Point mutations in a minibinder against a Chloroflexus MarR protein

The target is the regulatory protein MarR from Chloroflexus.

Target sequence: MYHELDPPYTAEQVAKLFNLVHSELMGQSMETLLQFLQRSNLSMPRLVSLMYIQRQRATTISSLSEHLNLTLGTTSQMIEQLVQDGLVERSEAPHDRRQKLVSLTATGEAIVAEARQIRLHEASRHLSRLPPALLAQLGQALHAACREWNLVTTT

Starting minibinder sequence: MTLEEELEALKKDYQEKNAKVEKELLEVIKFIREKMKKNNDDDDSFDRKVYLADIFNDVPDKDFLRLVKLDVDFHDKVRKAKEKFKQ

This is the structural model for those sequences.
Amino acid sequence: MYHELDPPYTAEQVAKLFNLVHSELMGQSMETLLQFLQRSNLSMPRLVSLMYIQRQRATTISSLSEHLNLTLGTTSQMIEQLVQDGLVERSEAPHDRRQKLVSLTATGEAIVAEARQIRLHEASRHLSRLPPALLAQLGQALHAACREWNLVTTT
Amino acid sequence: MTLEEELEALKKDYQEKNAKVEKELLEVIKFIREKMKKNNDDDDSFDRKVYLADIFNDVPDKDFLRLVKLDVDFHDKVRKAKEKFKQ
């Protein structure tokens, strides 16, 4: 007789387990991130904007406003400040000079990289408490899933 | 009152309001995590913990809009203060 949590697992059972593990790995990362923002004189909305711009490599103010669920005016004000702070720069789309793009500067990239490291460090701290054999099995399964979904390059 | 004094007062007001929202966020997160770790002795406990984890993922979105409003209001006040003292 199978318990719901015994192998073989269904996709639904794996999704539930992933959700629980993910919430545990996030742990204290929000508090740590807020401390980083304070010492960097950067607000959470501005960091979220930088992260979206980095993920898109370059984007329009319209796309950013839709992502943030903010008005174009509000989004434009935030972007103007980020440009003045040297974190974002404006350019023109390669095939449409009327379309204005925003992208990160090197300084903006560094800020996003540090914020990303804060989250990775918190997750790594939790994962390091696992027995080594379990961590290896988890890593193998996650890596296989990443290959299946083309999230990693195989060579 | 000097521009520097006005800007410092605006910064202090923003920091107080922003810290209040951040504290509320952390309190909700801590509450949800405590409820997730509380042991009930049946299968409903697992499904309840999965439900709480789903809610945990949604909490930051609501506070994001509050933080945007504080950020935009603060920078607008700073801009207006600088314009006033240029005269």
């Amino acid at each position: 007789m199978y318990h719901e949590l015994d192998p073989p697992y269904t996709a639904e059972q794996v999704a539930k387990l992933f959700n629980l593990v993910h919430s545990e790995l996030m742990g204290q990362s929000m508090e740590t991130l807020l401390q980083f923002l304070q010492r960097s004189n950067l607000s959470m909305p501005r960091l979220v904007s930088l992260m979206y711009i980095q993920r898109q490599r370059a984007t329009t103010i319209s796309s950013l406003s839709e992502h943030l669920n903010l008005t174009l005016g509000t989004t434009s004000q935030m972007i103007e400040q980020l440009v003045q702070d040297g974190l974002v720069e404006r350019s023109e789309a390669p095939h449409d000079r009327r379309q204005k793009l925003v992208s990160l500067t090197a300084t903006g990239e560094a800020i996003v990289a540090e914020a990303r490291q804060i989250r990775l460090h918190e997750a790594s701290r939790h994962l390091s408490r696992l027995p080594p054999a379990l961590l290896a099995q988890l890593g193998q399964a996650l890596h296989a899933a990443c290959r299946e979904w083309n999230l990693v390059t195989t060579t | 009152m000097t521009l520097e004094e006005e800007l410092e007062a605006l910064k202090k007001d923003y920091q107080e309001k922003n810290a209040k929202v951040e504290k509320e966020l952390l309190e909700v997160i801590k509450f949800i995590r405590e409820k997730m770790k509380k042991n009930n002795d049946d299968d409903d406990s697992f499904d309840r913990k999965v439900y709480l984890a789903d809610i945990f993922n949604d909490v930051p979105d609501k506070d994001f809009l509050r933080l945007v409003k504080l950020d935009v209001d603060f920078h607008d006040k700073v801009r207006k203060a600088k314009e006033k003292f240029k005269q």

All structures and outcomes described here are computed rather than measured, with each effect assessed at a predicted binding interface.

The first step, N57→H in helix 2 of the binder, leaves the predicted likelihood of binding about the same. The asparagine only grazes target N19 and H22, whereas the histidine hydrogen-bonds to N19 and lies against H22 and S23. Binder F56 also gains a contact with target G27. These additions bring no clear benefit, so the starting design remains the parent sequence.

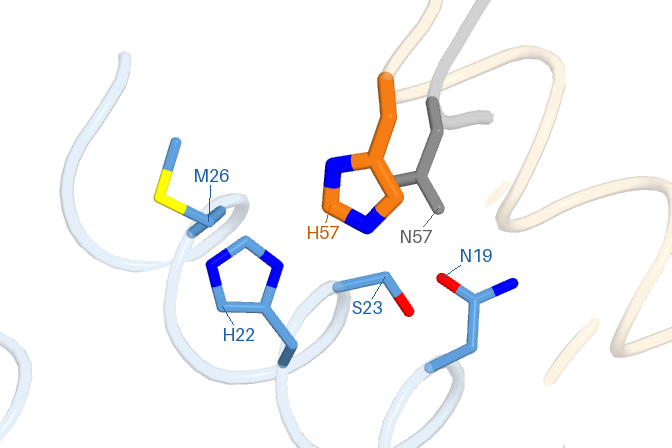
N57→H beside target N19, H22, S23 and M26, with the old side chain in gray, the new one in orange and target residues in blue. Dashes in these pictures mark polar contacts in a single prediction; the text goes by what most predictions agree on, which may be fewer bonds.

H75→L, in helix 3, has a strongly negative predicted effect. The histidine hydrogen-bonds to target R46 and rests against Q81. A leucine side chain cannot form that bond, which may account for the loss, although the variant has no reliable pose in which to check this. H75 is retained.

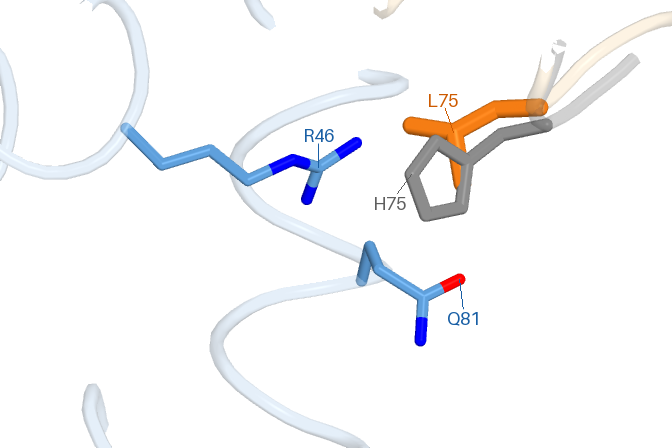
H75→L with target R46 and Q81, the variant laid onto the earlier design's pose.

With D76→Y at the adjacent position, the design is less likely to bind, by the model. The aspartate sits at the edge of the interface, just brushing target Q77. The mutation trades a small, charged side chain for a bulky aromatic one, but the resulting complex is too uncertain to reveal the cause, and D76 stays.

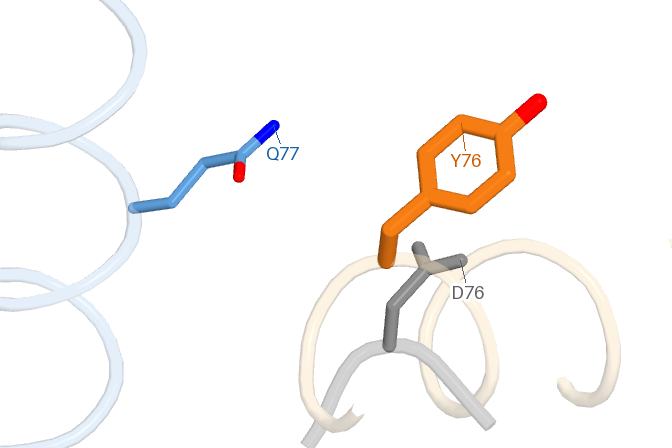
D76→Y beside target Q77.

The predicted effect of V72→L, also in helix 3, is negative. The valine makes a nonpolar contact with target M78. Leucine is also hydrophobic but reaches farther, so it may fit this space less well. The variant cannot be placed on the target with confidence, and the parent sequence is unchanged.

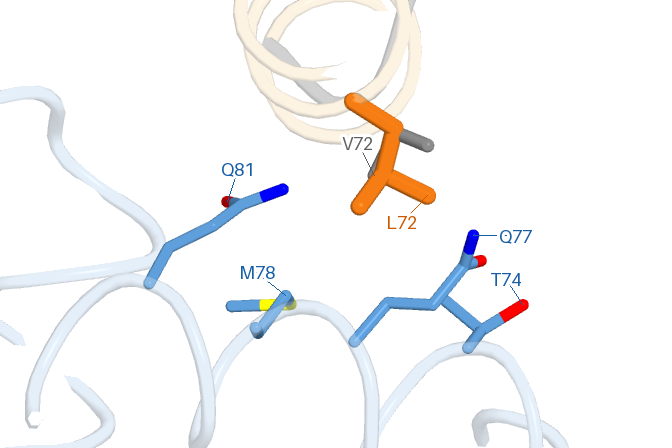
V72→L among target T74, Q77, M78 and Q81.

F64→A, near the start of the same helix, lowers the modelled likelihood of binding. The phenylalanine ring covers a hydrophobic patch formed by target P45, V48 and L68. No dependable pose emerges for the variant, but a lone methyl group would presumably leave much of that patch uncovered. The mutation is discarded.

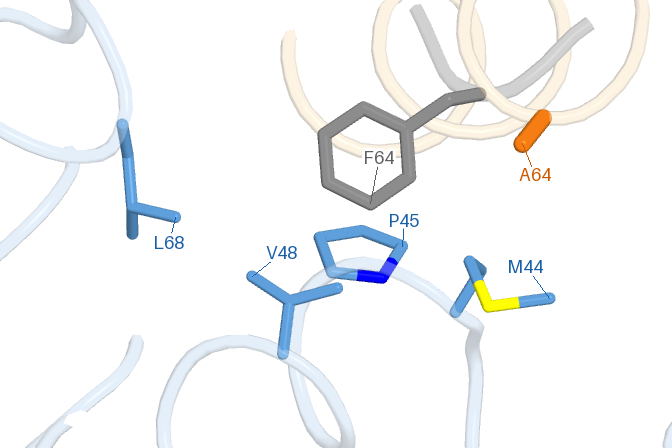
F64→A facing target M44, P45, V48 and L68.

The next step, F56→H in helix 2, makes the design more likely to bind, by the model. The phenylalanine lies against target S23 and M26. Histidine preserves both contacts and adds a hydrogen bond to S23. A flat ring with polar nitrogens plausibly suits this mixed surface, offering a face to the methionine and a bonding partner to the serine. H56 is carried forward in the parent sequence.

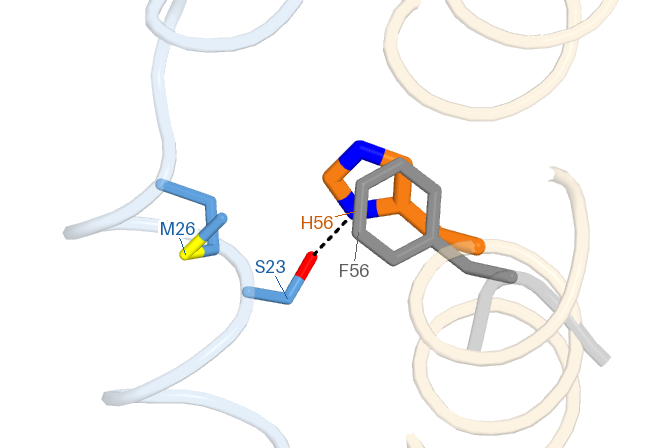
F56→H beside target S23 and M26.

K35→L, in helix 1, is about neutral in the prediction. Neither lysine nor leucine makes a persistent contact with the target, so the interface appears indifferent to this exchange of a charged side chain for a hydrophobic one. The parent sequence keeps K35.

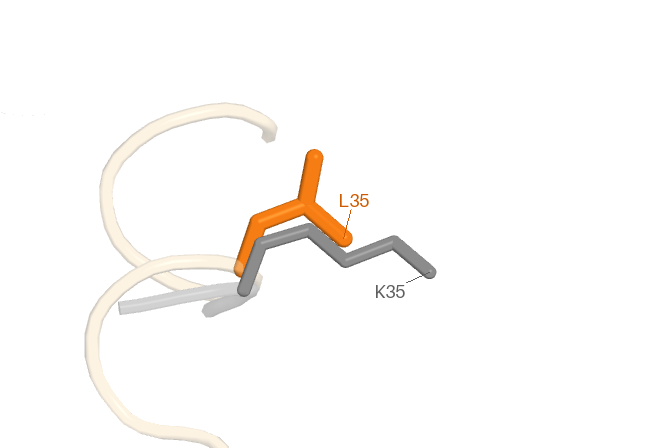
K35→L, with no target residue near enough to be drawn.

D47→N, in helix 2, makes the design neither clearly more nor less likely to bind in the model. The aspartate forms a salt bridge with target K16, while the uncharged asparagine only skirts K16 and E4. Elsewhere, binder M36 gains a contact with target S23. Losing the attraction to K16 may be balanced by relief of repulsion from the acidic E4. The mutation is not adopted.

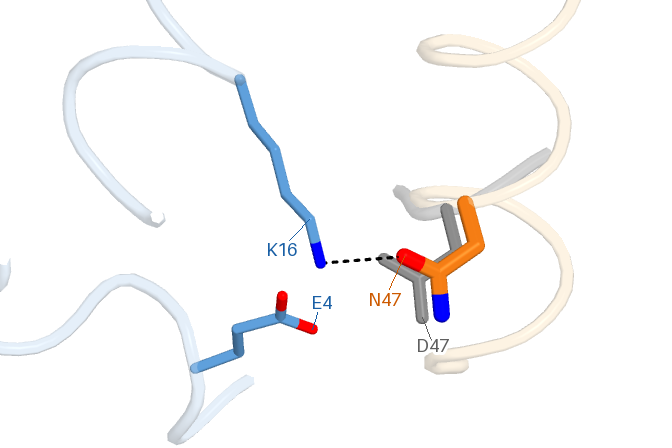
D47→N near target E4 and K16.

Back in helix 3, F64→Q has a negative predicted effect. In the current parent sequence the ring presses against target P45 and V48, whereas glutamine scarcely reaches V48. New contacts from binder N57 to target S23, including a hydrogen bond to its backbone, do not compensate. Since both a small residue and a longer polar one fall short, this patch seems to call for a large hydrophobic side chain, and F64 remains.

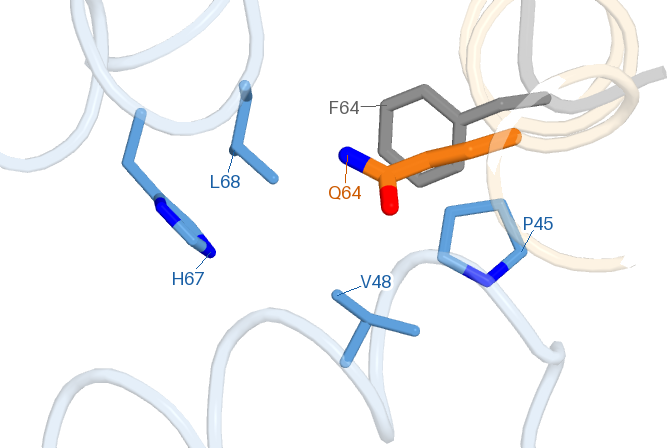
F64→Q facing target P45, V48, H67 and L68.

The neighbouring mutation L65→Y produces little predicted change. The leucine has only a marginal contact with target L70, and the tyrosine settles against target N69 instead. This position seems peripheral enough to accommodate a larger, more polar side chain without profiting from it. The parent sequence stays as it is.

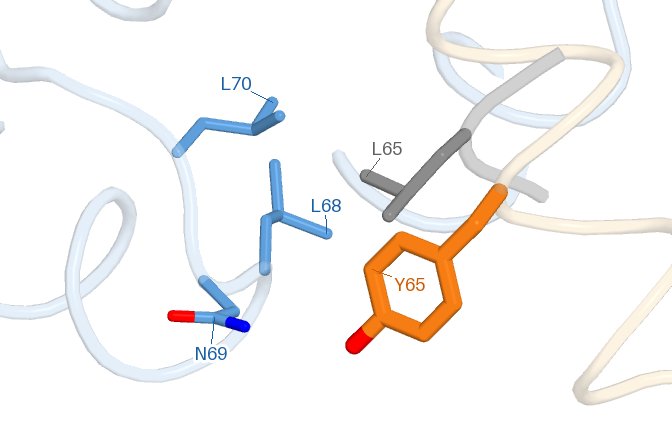
L65→Y near target L68, N69 and L70.

With I29→Y in helix 1, the design is far more likely to bind, by the model. Both side chains rest on target M30, so the direct contact does not explain the gain. The differences lie elsewhere: binder R33 forms a salt bridge with target E31, and binder H56 and N57 gain hydrogen bonds to the backbone of target S23, while binder L25 loses its contact with M30. The larger ring may adjust how helices 1 and 2 sit on the target, bringing these polar groups into register. Y29 joins H56 in the parent sequence.

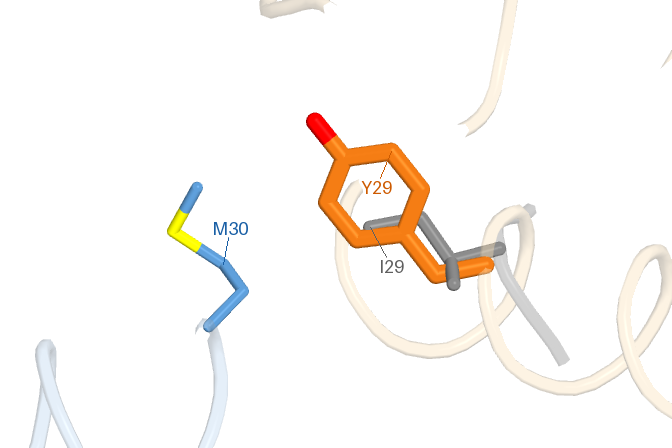
I29→Y beside target M30.

For D71→E in helix 3, the predicted effect is strongly negative. Like the aspartate, the glutamate hydrogen-bonds to target S43 and lies against R46, forming a salt bridge with it. Farther away, however, binder R33 loses its packing and hydrogen bond with target G27, and binder H56 loses its bond to the backbone of target S23. One interpretation is that the extra methylene preserves the local pairing only by nudging the rest of the binder out of place. D71 is kept.

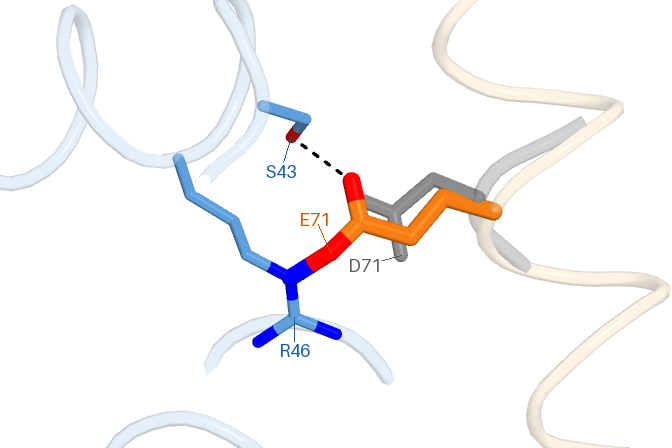
D71→E with target S43 and R46.

H75→L recurs, now on the parent sequence carrying Y29 and H56, and again makes binding far less likely in the model. This time the leucine can be located: it touches target M78, in place of the histidine's hydrogen bond to R46 and contact with Q81. Binder L26 also parts from target M30. The same result in both backgrounds suggests that a hydrophobic contact is a poor substitute for the polar link to R46, and the mutation is again dropped.

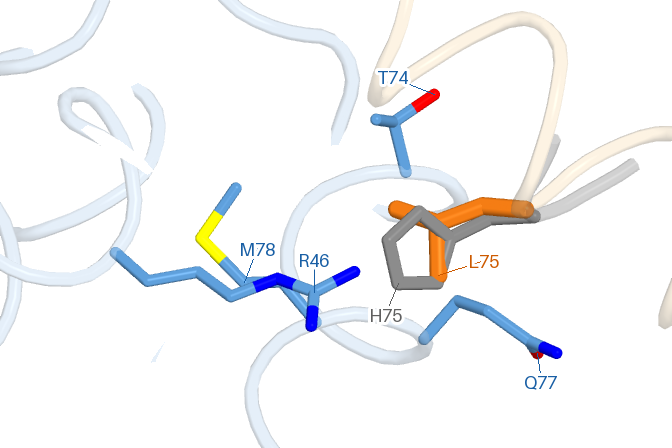
H75→L with target R46, T74, Q77 and M78, the old binder laid onto the new pose.

V50→Q, in helix 2, sharply reduces the predicted likelihood of binding. The valine nestles against target K16 and L20, whereas the glutamine finds no lasting partner and the pose shifts. Binder F46 loses target L5 and K16, and the salt bridge from binder R33 to target E31 breaks. Binder Y29, M36 and L52 pick up contacts with target M26, L20 and N19, respectively, without repairing the loss. A compact nonpolar residue probably helps seat this helix, and V50 is retained.

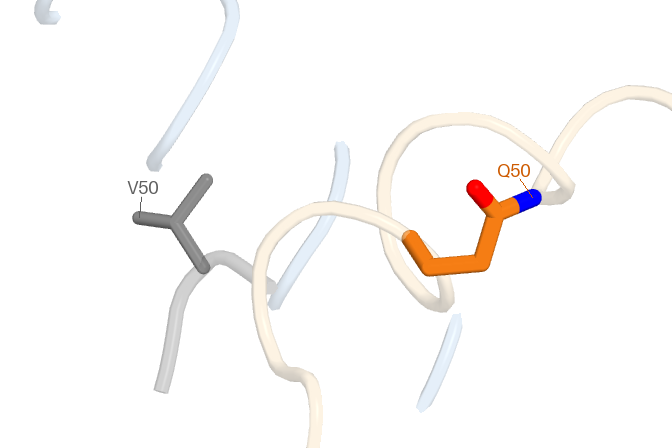
V50→Q with the old binder laid onto the new pose and no target residue near enough to be drawn.

A large negative predicted effect follows L67→E in helix 3. The leucine lies on target P45, and the glutamate keeps that contact while adding a hydrogen bond to the backbone of target M44. Binder L25 and Y29 gain contacts with target L34 and G27, and binder K37 forms a salt bridge with target E24. In exchange, binder R33 loses its salt bridge to target E31, and binder H56 and N57 lose their bonds to the target backbone at S23 and N19. Those losses, perhaps with the cost of placing a charge on a nonpolar surface, seem to outweigh the additions. L67 stays.

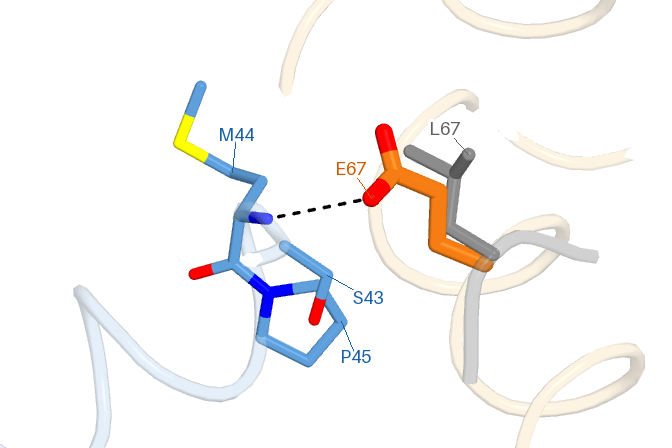
L67→E near target S43, M44 and P45.

At the next binder position, V68→L has no appreciable predicted effect. Valine and leucine both contact target P45 and L70, and binder V72 gains a contact with target T74. This site apparently accepts either aliphatic residue, unlike binder position 72. The mutation is not carried forward.

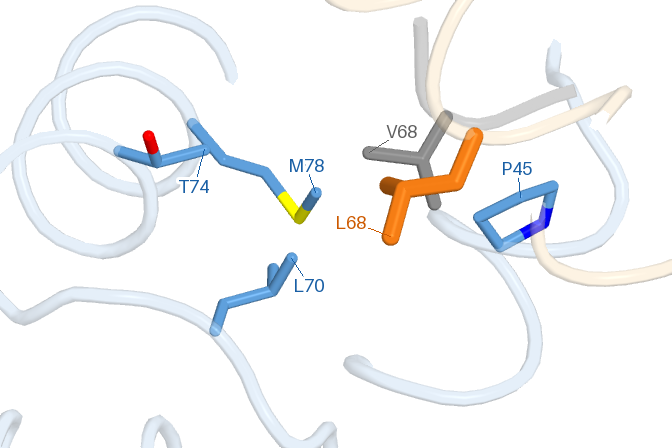
V68→L among target P45, L70, T74 and M78.

The best design overall carries F56→H and I29→Y. By the model, it is far more likely to bind than the starting design, and its interface is predicted with confidence.

Final sequence: MTLEEELEALKKDYQEKNAKVEKELLEVYKFIREKMKKNNDDDDSFDRKVYLADIHNDVPDKDFLRLVKLDVDFHDKVRKAKEKFKQ

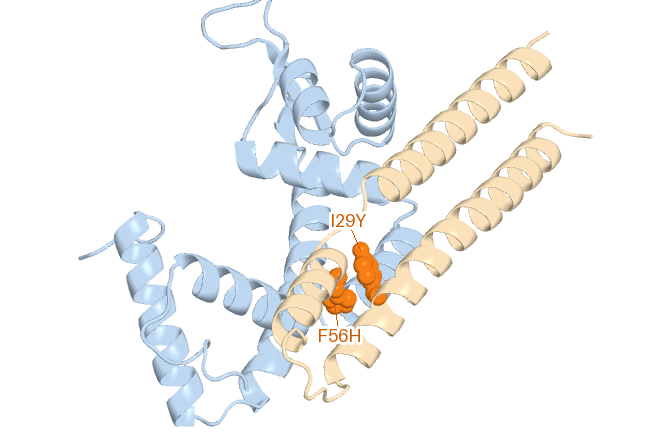
The whole final complex, with the target in pale blue, the binder in pale orange and the side chains from I29→Y and F56→H as orange spheres.

The predictions favor a binder that engages this target with all three helices. In helix 1, they prefer tyrosine to isoleucine at position 29, against target M30, with binder L26 packed nearby and R33 paired with target E31. In helix 2, binder F46 and a compact hydrophobic residue at 50 cover target K16 and L20. A hydrogen-bonding ring at 56 meets target S23, while binder D54 and N57 bond to target N19. In helix 3, a large hydrophobic residue at 64 and aliphatic residues at 67 and 68 surround target P45, and a short acid at 71 and histidine at 75 hold target R46.

The predictions disfavor polar or charged replacements at binder positions 50, 64 and 67, a small residue at 64, longer side chains at 71 and 72, leucine at 75 and tyrosine at 76. Extra local contacts alone are a poor guide, because the model tends to favor designs that also preserve the hydrogen bonds and salt bridges across the rest of the interface.